# Shaping a minibinder against an Actinomycetes HIT domain-containing protein

A glutamate in a loop, two residues along from a leucine, gave this site a negative charge right beside a hydrophobic surface. It belonged to the target, a HIT domain-containing protein from Actinomycetes, whose partner here was a helical minibinder of 93 residues.

Target sequence: MRVQVWEDPHWRMTTALLGEVPGFSFLEPKRHIRYLHELDGAEATTFGAVLAECMCAVKQATDAELVYVYVFGGSFDHLHVHLAPHHEGGALNDSMIKGEVVETELDSGAIVQTSEDFPLRPEVEMRKVADLIRGSWDSQPAGSSPEHPESASGEVETRSAAIGSAGHTRLRRITVSYTRGP

Starting binder: SAIEAIYKVMKKLNDRLEDMLKKNDKDGLDPLMKLIESYEEEFKEAGYMNELISRFFSQMKASTEEAQKNPDKFPELIKILLGQIRFLHREMQ

Here is the predicted structure of the unmutated complex.
């Protein structure tokens, strides 16, 4: 379950209502494009600016120290760029938002795969954060004149992401067993 | 879309399982199995099945059957079912 929080002529962003990370969002082109390397046209021209604006909205709405950007894609045939807010001590970051995989043998002998360390967040919390992200483009006072759809230059409220307790933005290095492409 | 369909399935199964766990609703297991089987059939008919999704449905059925046969392990097996939904969700990330 996801909710749309933003769009422009070429892109849309949705935010998860089911998950472990409030504000986890998905940026995707409106045109059918399967893989990131196949970007062309207006989508290729606008991608950098759109990504940066969406990352800023997610970062500010969640007070994240940084926003991780992932592209996975073997299971579905439409490009989606993951925007994952990170706070220091966030338990999913070392596993690229996948967490630890646990195999459990049932009494029947069947083996099942679970991930148990990170419970789902209540939908109310997930929706509240999605509403904050959407509000990033609605932060203008009544009667304001939006120059570009959802541009939040200078009018973004100073609930800015705090640099974490270490006082700097941190890139996380994760070694993950995952399948790249098909 | 297949993405919208699988997120809907994960949400519905998760909410049902959490409610069943809260209420200790062992009688909900037979309806749960039917629901899982119905979703699997919908995915087959829609052409949405891949190896990951097929394994998810197979493992959900295995755990549900175990719970049907072992009522003393009901809370543990519902938590395993919830963890299987977590695994699928994260593999899709």
């Amino acid at each position: 379950m996801r909710v749309q929080v933003w769009e422009d002529p070429h892109w849309r962003m949705t935010t998860a209502l089911l998950g472990e990370v409030p504000g986890f969002s998905f940026l995707e082109p409106k045109r059918h494009i399967r893989y990131l390397h196949e970007l062309d046209g207006a989508e290729a021209t606008t991608f950098g600016a759109v990504l940066a604006e969406c990352m800023c909205a997610v970062k500010q709405a969640t007070d994240a120290e940084l926003v991780y950007v992932y592209v996975f894609g073997g299971s579905f045939d439409h490009l989606h760029v993951h925007l994952a807010p990170h706070h220091e001590g966030g338990a999913l970051n070392d596993s690229m938002i996948k967490g630890e995989v646990v195999e459990t043998e049932l009494d029947s002998g069947a083996i099942v795969q679970t991930s148990e360390d990170f419970p789902l967040r209540p939908e109310v919390e997930m929706r509240k954060v999605a509403d904050l992200i959407r509000g990033s483009w609605d932060s203008q006072p009544a009667g304001s004149s939006p120059e570009h759809p959802e541009s939040a230059s200078g009018e973004v409220e100073t609930r800015s992401a705090a640099i974490g307790s270490a006082g700097h933005t941190r890139l996380r290095r994760i070694t993950v067993s995952y399948t790249r492409g098909p | 879309s297949a993405i919208e369909a699988i997120y809907k399935v994960m949400k519905k199964l998760n909410d049902r399982l959490e409610d069943m766990l809260k209420k200790n609703d062992k009688d909900g297991l037979d309806p749960l199995m039917k629901l899982i089987e119905s979703y699997e059939e919908e995915f087959k008919e829609a052409g949405y099945m891949n190896e990951l999704i097929s394994r998810f449905f197979s493992q959900m059925k295995a755990s549900t059957e175990e719970a049907q046969k072992n009522p003393d392990k009901f809370p543990e097996l519902i938590k395993i079912l919830l963890g299987q939904i977590r695994f699928l969700h994260r593999e899709m990330q």

Nothing was measured: the structures were predicted, and the effect of each swap was judged from a computed rating of the interface. Each trial altered the current lead, meaning the best design up to that point. Numbered positions always refer to the binder, and target residues are identified as such.

## Helices 3 and 4 and the tip of helix 1

Trial 1 swapped Q to Y at position 59, F to S at 87, H to M at 89 and M to I at 92. In helix 3, Q59 had rested on target V112 and hydrogen-bonded to target Q113. In helix 4, F87 had covered target V101, Q113 and T114, H89 had hydrogen-bonded to target L18 and E20, and M92 had touched target F76.

Predicted binding was much weaker, and the binder could not be placed reliably. Replacing a phenyl ring with a small hydroxyl side chain may have left a gap, although any of the four swaps could have contributed.

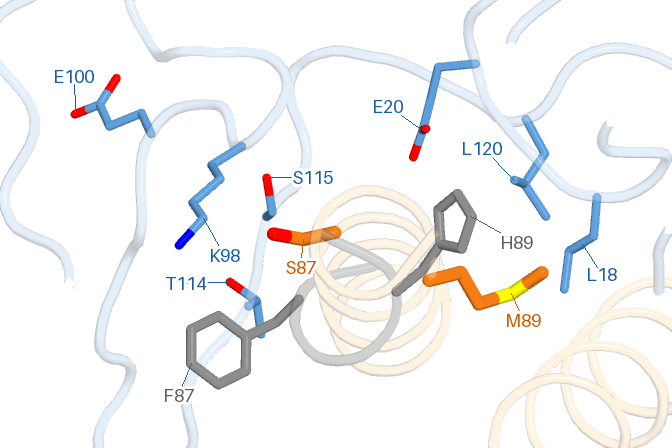
F to S at 87 and H to M at 89 near target L18, E20 and T114, with old side chains gray, new ones orange and target residues blue. These views use one predicted model apiece and draw its polar contacts as dashes; some don't hold up in repeat predictions, and the text doesn't count them.

Trial 2 changed A to K at position 2 and I to S at 3, where both residues of helix 1 had leaned on target F76. Predicted binding was essentially unchanged, and the swaps were not kept. S3 still reached target F76, while K2 had no lasting partner, suggesting that hydrophobic packing at this tip contributed little.

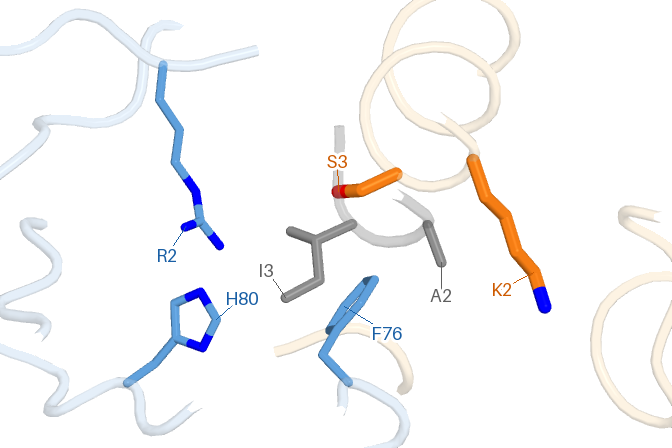
A to K at 2 and I to S at 3, with target R2, F76 and H80.

## The target strands and the binder's tail

Trial 3 combined N to H at position 50, Q to L at 59, Q to D at 84 and E to Q at 91. The loop residue N50 had hydrogen-bonded to the backbone of target S75, Q59 and Q84 had shared target V112, and E91 had grazed target K98.

The variant scored far below the current lead and gave no dependable structure. Leucine could not supply the hydrogen bonds of Q59, and aspartate may have been costly beside the nonpolar target V112.

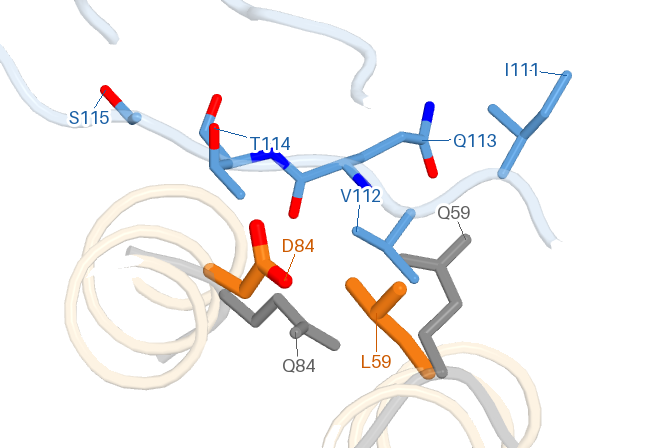
Q to L at 59 and Q to D at 84 along target I111 to S115.

Trial 4 swapped N to L at position 50, S to P at 63, E to F at 66 and Q to V at 93. N50 had bonded to target S75, and S63 had brushed target L106 and V112. E66 had lain against target L106 and hydrogen-bonded to target D107 and S108, while the terminal Q93 had met target F24, F26 and H82.

Predicted binding fell sharply, leaving the new contacts uncertain. Proline lacks the backbone hydrogen that a helix uses, so distortion of helix 3 was one plausible cause, alongside the loss of polar side chains.

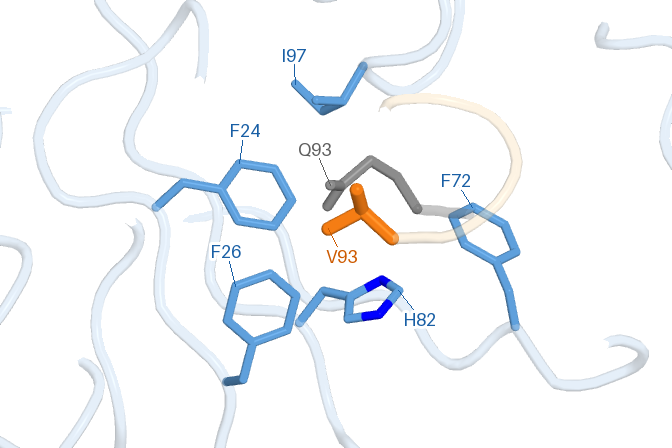
Q to V at 93 among target F24, F26 and H82.

Trial 5 introduced I to R at position 3, S to N at 63 and F to I at 87. I3 had touched target F76, S63 had skimmed target L106 and V112, and F87 had spanned target V101, Q113 and T114.

Predicted binding was greatly reduced, with no trustworthy placement. Both variants lacking F87 had now fared badly, hinting that its broad ring mattered, though neither tested it alone.

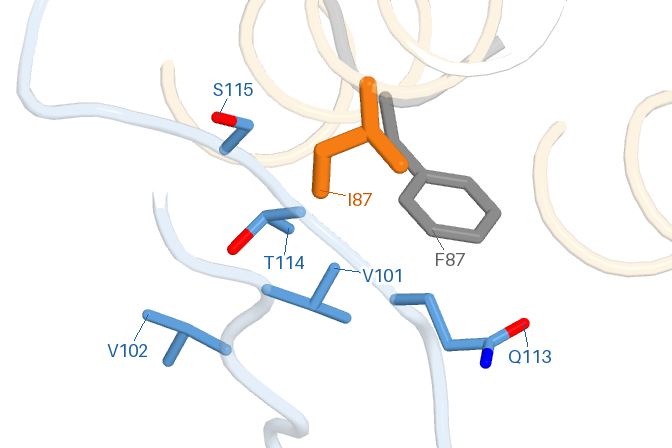
F to I at 87 facing target V101, Q113 and T114.

## The target loops around D107 and E20

Trial 6 paired E to S at position 66 with R to W at 90. E66 had engaged target L106 through S108. R90, in helix 4, had formed a salt bridge with target E20 and contacted target K98, S115 and F118.

The pair scored below the current lead, and its arrangement on the target was unresolved. Tryptophan may have been too bulky for this polar neighborhood, or serine too short to reach target L106.

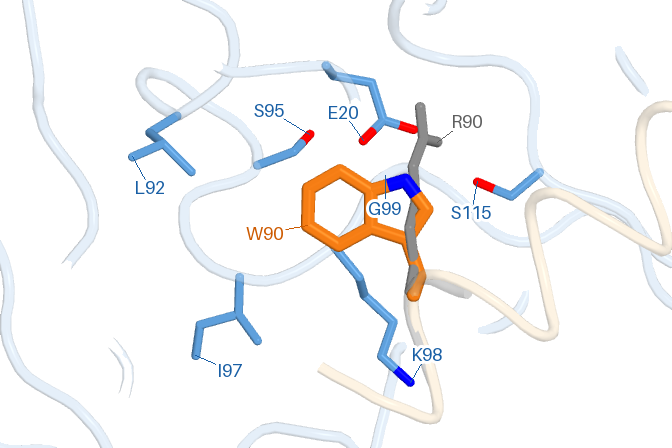
R to W at 90 beside target E20, K98 and S115.

Trial 7 changed E to D at position 66, next to target L106 through S108, and K to R at 73, a loop residue that had formed a salt bridge with target D107. The variant scored level with the current lead and was set aside. R73 preserved the bridge, and D66 still touched target L106 but lacked the hydrogen bonds of E66, which therefore seemed dispensable.

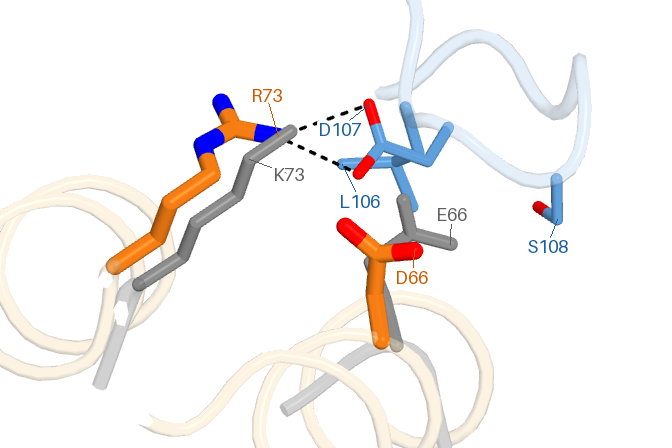
E to D at 66 and K to R at 73, with target L106, D107 and S108.

Trial 8 swapped Y to I at position 7 and R to H at 90. Y7, in helix 1, had lain on target M1, and R90 had paired with target E20. Predicted binding was weaker, and no reliable contacts emerged. Loss of the aromatic surface or of arginine's reach and charge could have been responsible.

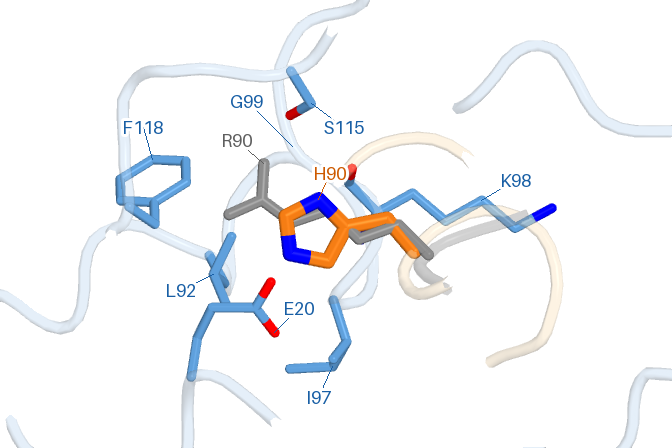
R to H at 90 near target E20, S115 and F118.

Trial 9 also used R to H at position 90, opposite target E20, this time with I to L at 80. I80, in helix 4, had only grazed target T104, L106, V112 and T114.

Predicted binding was about the same, so the starting design remained the current lead. H90 hydrogen-bonded to target E20 and S115, and L80 settled against target T104, V112 and T114. Either histidine was an adequate substitute, implicating position 7 in the previous trial, or leucine offset its cost.

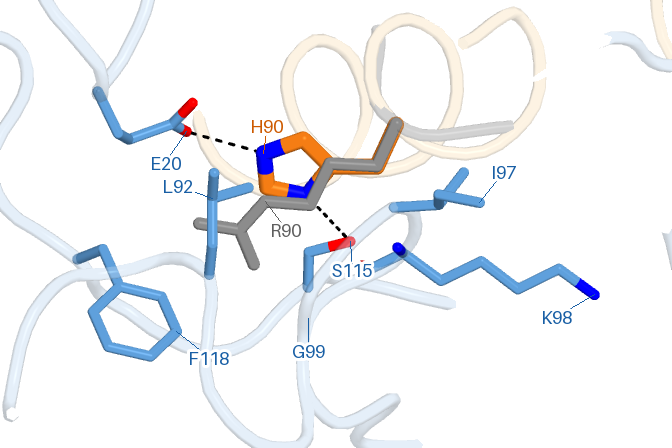
R to H at 90 with target E20, K98 and S115.

Trial 10 changed R to V at position 86 and H to N at 89. R86 had formed a salt bridge with target E20 and lain across target S115 and L120. H89 had hydrogen-bonded to target E20 and the backbone of target L18.

Predicted binding improved, and this variant became the current lead. V86 fitted against target E20, S115 and L120, N89 met target L18 and L120, and binder Y7 now reached target L18. Compact side chains may have suited the two leucines, while binder R90 could have made a second arginine near target E20 redundant.

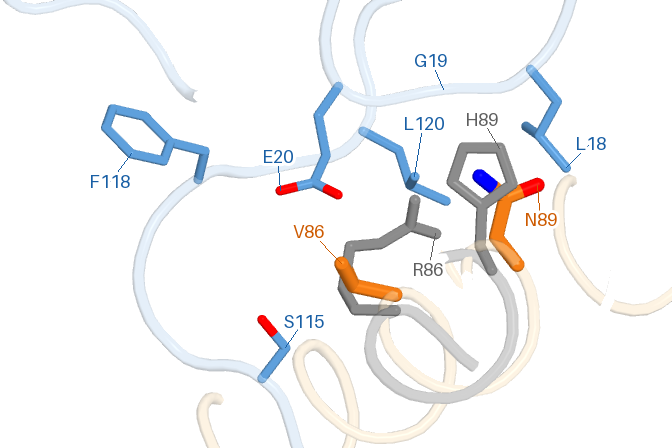
R to V at 86 and H to N at 89 around target L18, E20 and L120.

## The target strands and the loops bearing R159 and R170

Trial 11 combined K to E at position 73, K to E at 79 and I to L at 80. K73 had paired with target D107, K79 had lacked a regular partner, and I80 had made a backbone hydrogen bond to target T114.

The variant scored above the current lead and replaced it. E79 formed a salt bridge with target R159, E73 lightly touched target T169 through L171, and L80 rested on target T104, V112 and T114. The charge reversals probably suited these arginine-bearing loops, although leucine's share could not be separated.

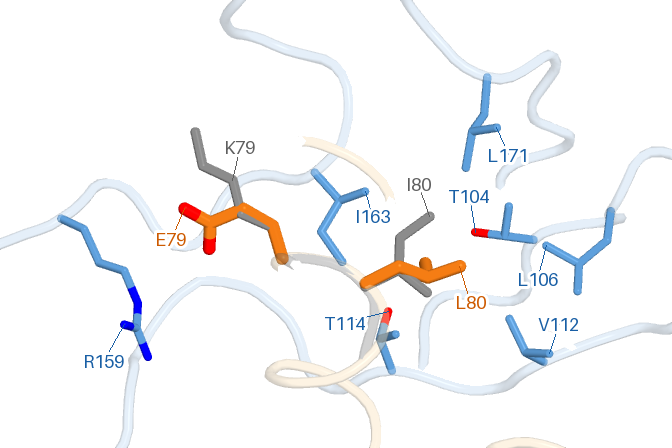
K to E at 79 and I to L at 80, with target V112, T114 and R159.

Trial 12 swapped E to D at position 66 and M to L at 92. E66 had contacted target L106 and D107, whereas M92 by now had no consistent contact.

Predicted binding was stronger, and both swaps were carried forward. Binder D66 and E73 each formed a salt bridge with target R170, binder N70 nestled against that arginine, and L92 just brushed target R2 and F76. Aspartate had brought no evident gain in trial 7, so its value may have depended on the newly engaged target R170. A contribution from L92 also remained possible.

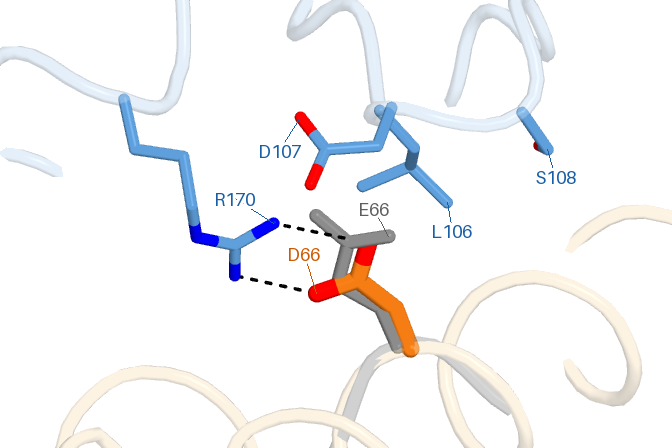
E to D at 66 near target L106, D107 and R170.

Trial 13 introduced L to E at position 52, Q to Y at 59, G to S at 83 and V to I at 86. L52 had no stable contact, Q59 had engaged target V112 and Q113, G83 had skimmed target Q113 through S115, and V86 had met target E20, S115 and L120.

The result scored far below the current lead, without a credible docked structure. Three contacting residues had grown, so crowding was a reasonable guess, particularly where glycine had let helix 4 approach the target.

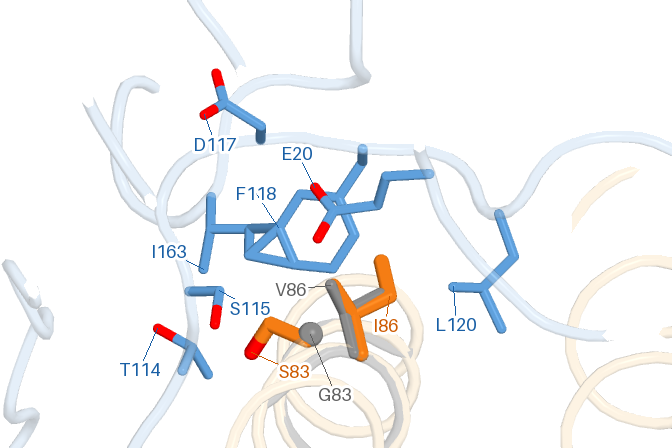
G to S at 83 and V to I at 86 beside target T114, S115 and L120.

Trial 14 changed M to L at position 10, K to A at 22, L to M at 77 and E to D at 79. M10 had touched target L18, and L77 had grazed target R170 and L171. Neither K22 nor E79 had a persistent partner in the current lead, where the earlier bridge to target R159 no longer held steadily.

Predicted binding improved, and all four swaps were kept. D79 restored that bridge, M77 lay against target L171, L10 stayed on target L18, and A22 remained unengaged. Methionine's flexible reach and a better-placed carboxylate were plausible explanations, though neither was isolated.

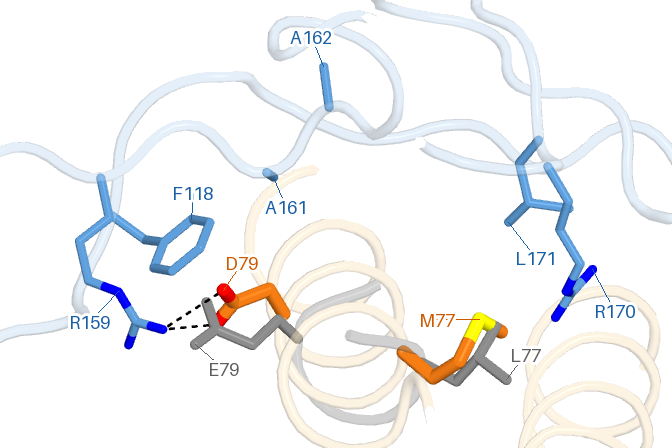
L to M at 77 and E to D at 79, with target R159, R170 and L171.

## Across helices 1, 3 and 4

Trial 15 swapped Y to R at position 7, D to F at 79, L to F at 80 and L to R at 92. Y7 had covered target M1, D79 had paired with target R159, L80 had fitted against target V112, T114 and I163, and L92 had brushed target R2 and F76.

Predicted binding was severely reduced, and the complex was too uncertain to read. The acid facing target R159 was gone, F80 may have overfilled its space, and R92 may have been repelled by target R2.

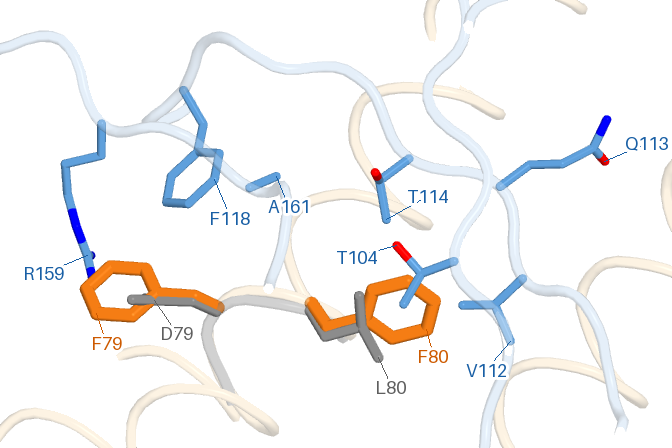
D to F at 79 and L to F at 80 near target V112, T114 and R159.

Trial 16 combined K to S at position 11, N to D at 14, Q to M at 59 and N to R at 89. K11 had touched target M1 and E123, and N14 had touched target L120. Q59 had hydrogen-bonded to target Q113, and N89 to the backbone of target L18.

The variant scored far below the current lead. R89 gained a salt bridge with target E20, but S11 and D14 lost their contacts, and M59 lay on target A110 and V112 without hydrogen bonds. Every variant lacking Q59 had fallen steeply, suggesting that its amide mattered, although other swaps always accompanied its loss.

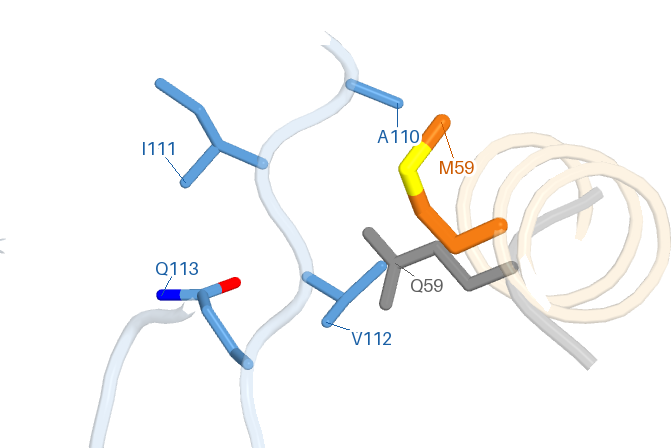
Q to M at 59 along target A110 to Q113.

## The whole interface

The best design came from trial 14 and scored far above the start. It carried L10, A22, D66, E73, M77, D79, L80, V86, N89 and L92, accumulated in trials 10, 11, 12 and 14.

Final binder: SAIEAIYKVLKKLNDRLEDMLAKNDKDGLDPLMKLIESYEEEFKEAGYMNELISRFFSQMKASTEDAQKNPDEFPEMIDLLLGQIVFLNRELQ

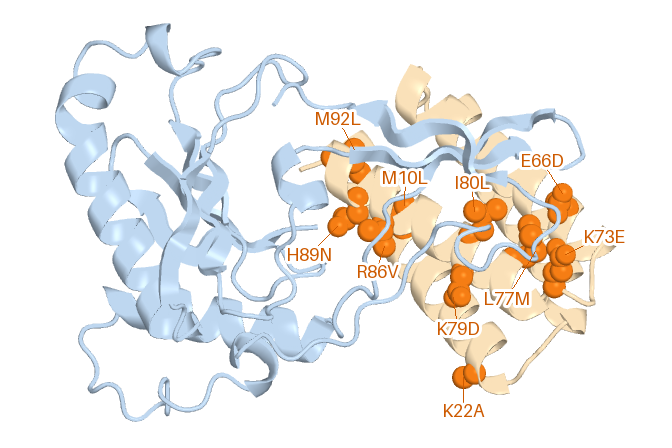
The final complex, with the target pale blue, the binder pale orange and side chains that differ from the start as orange spheres.

Because swaps always came in groups, preferences at single positions remained inferences. Along the target strands, the predictions favored a hydrogen-bonding glutamine at 59, leucine at 80, glycine at 83, neutral glutamine at 84 and an aromatic ring at 87. Around target L18, E20 and L120, they favored compact residues at 86 and 89, with arginine, or perhaps histidine, at 90. They also favored acids at 66 and 73 for target R170 and at 79 for target R159, along with methionine at 77 against target L171 and tyrosine at 7 against target M1.

The predictions disfavored combinations that removed binder Y7, Q59 or F87, put proline in helix 3, or added bulk at 80, 83 or 90. An extra salt bridge was not enough when packing and hydrogen bonds were lost elsewhere.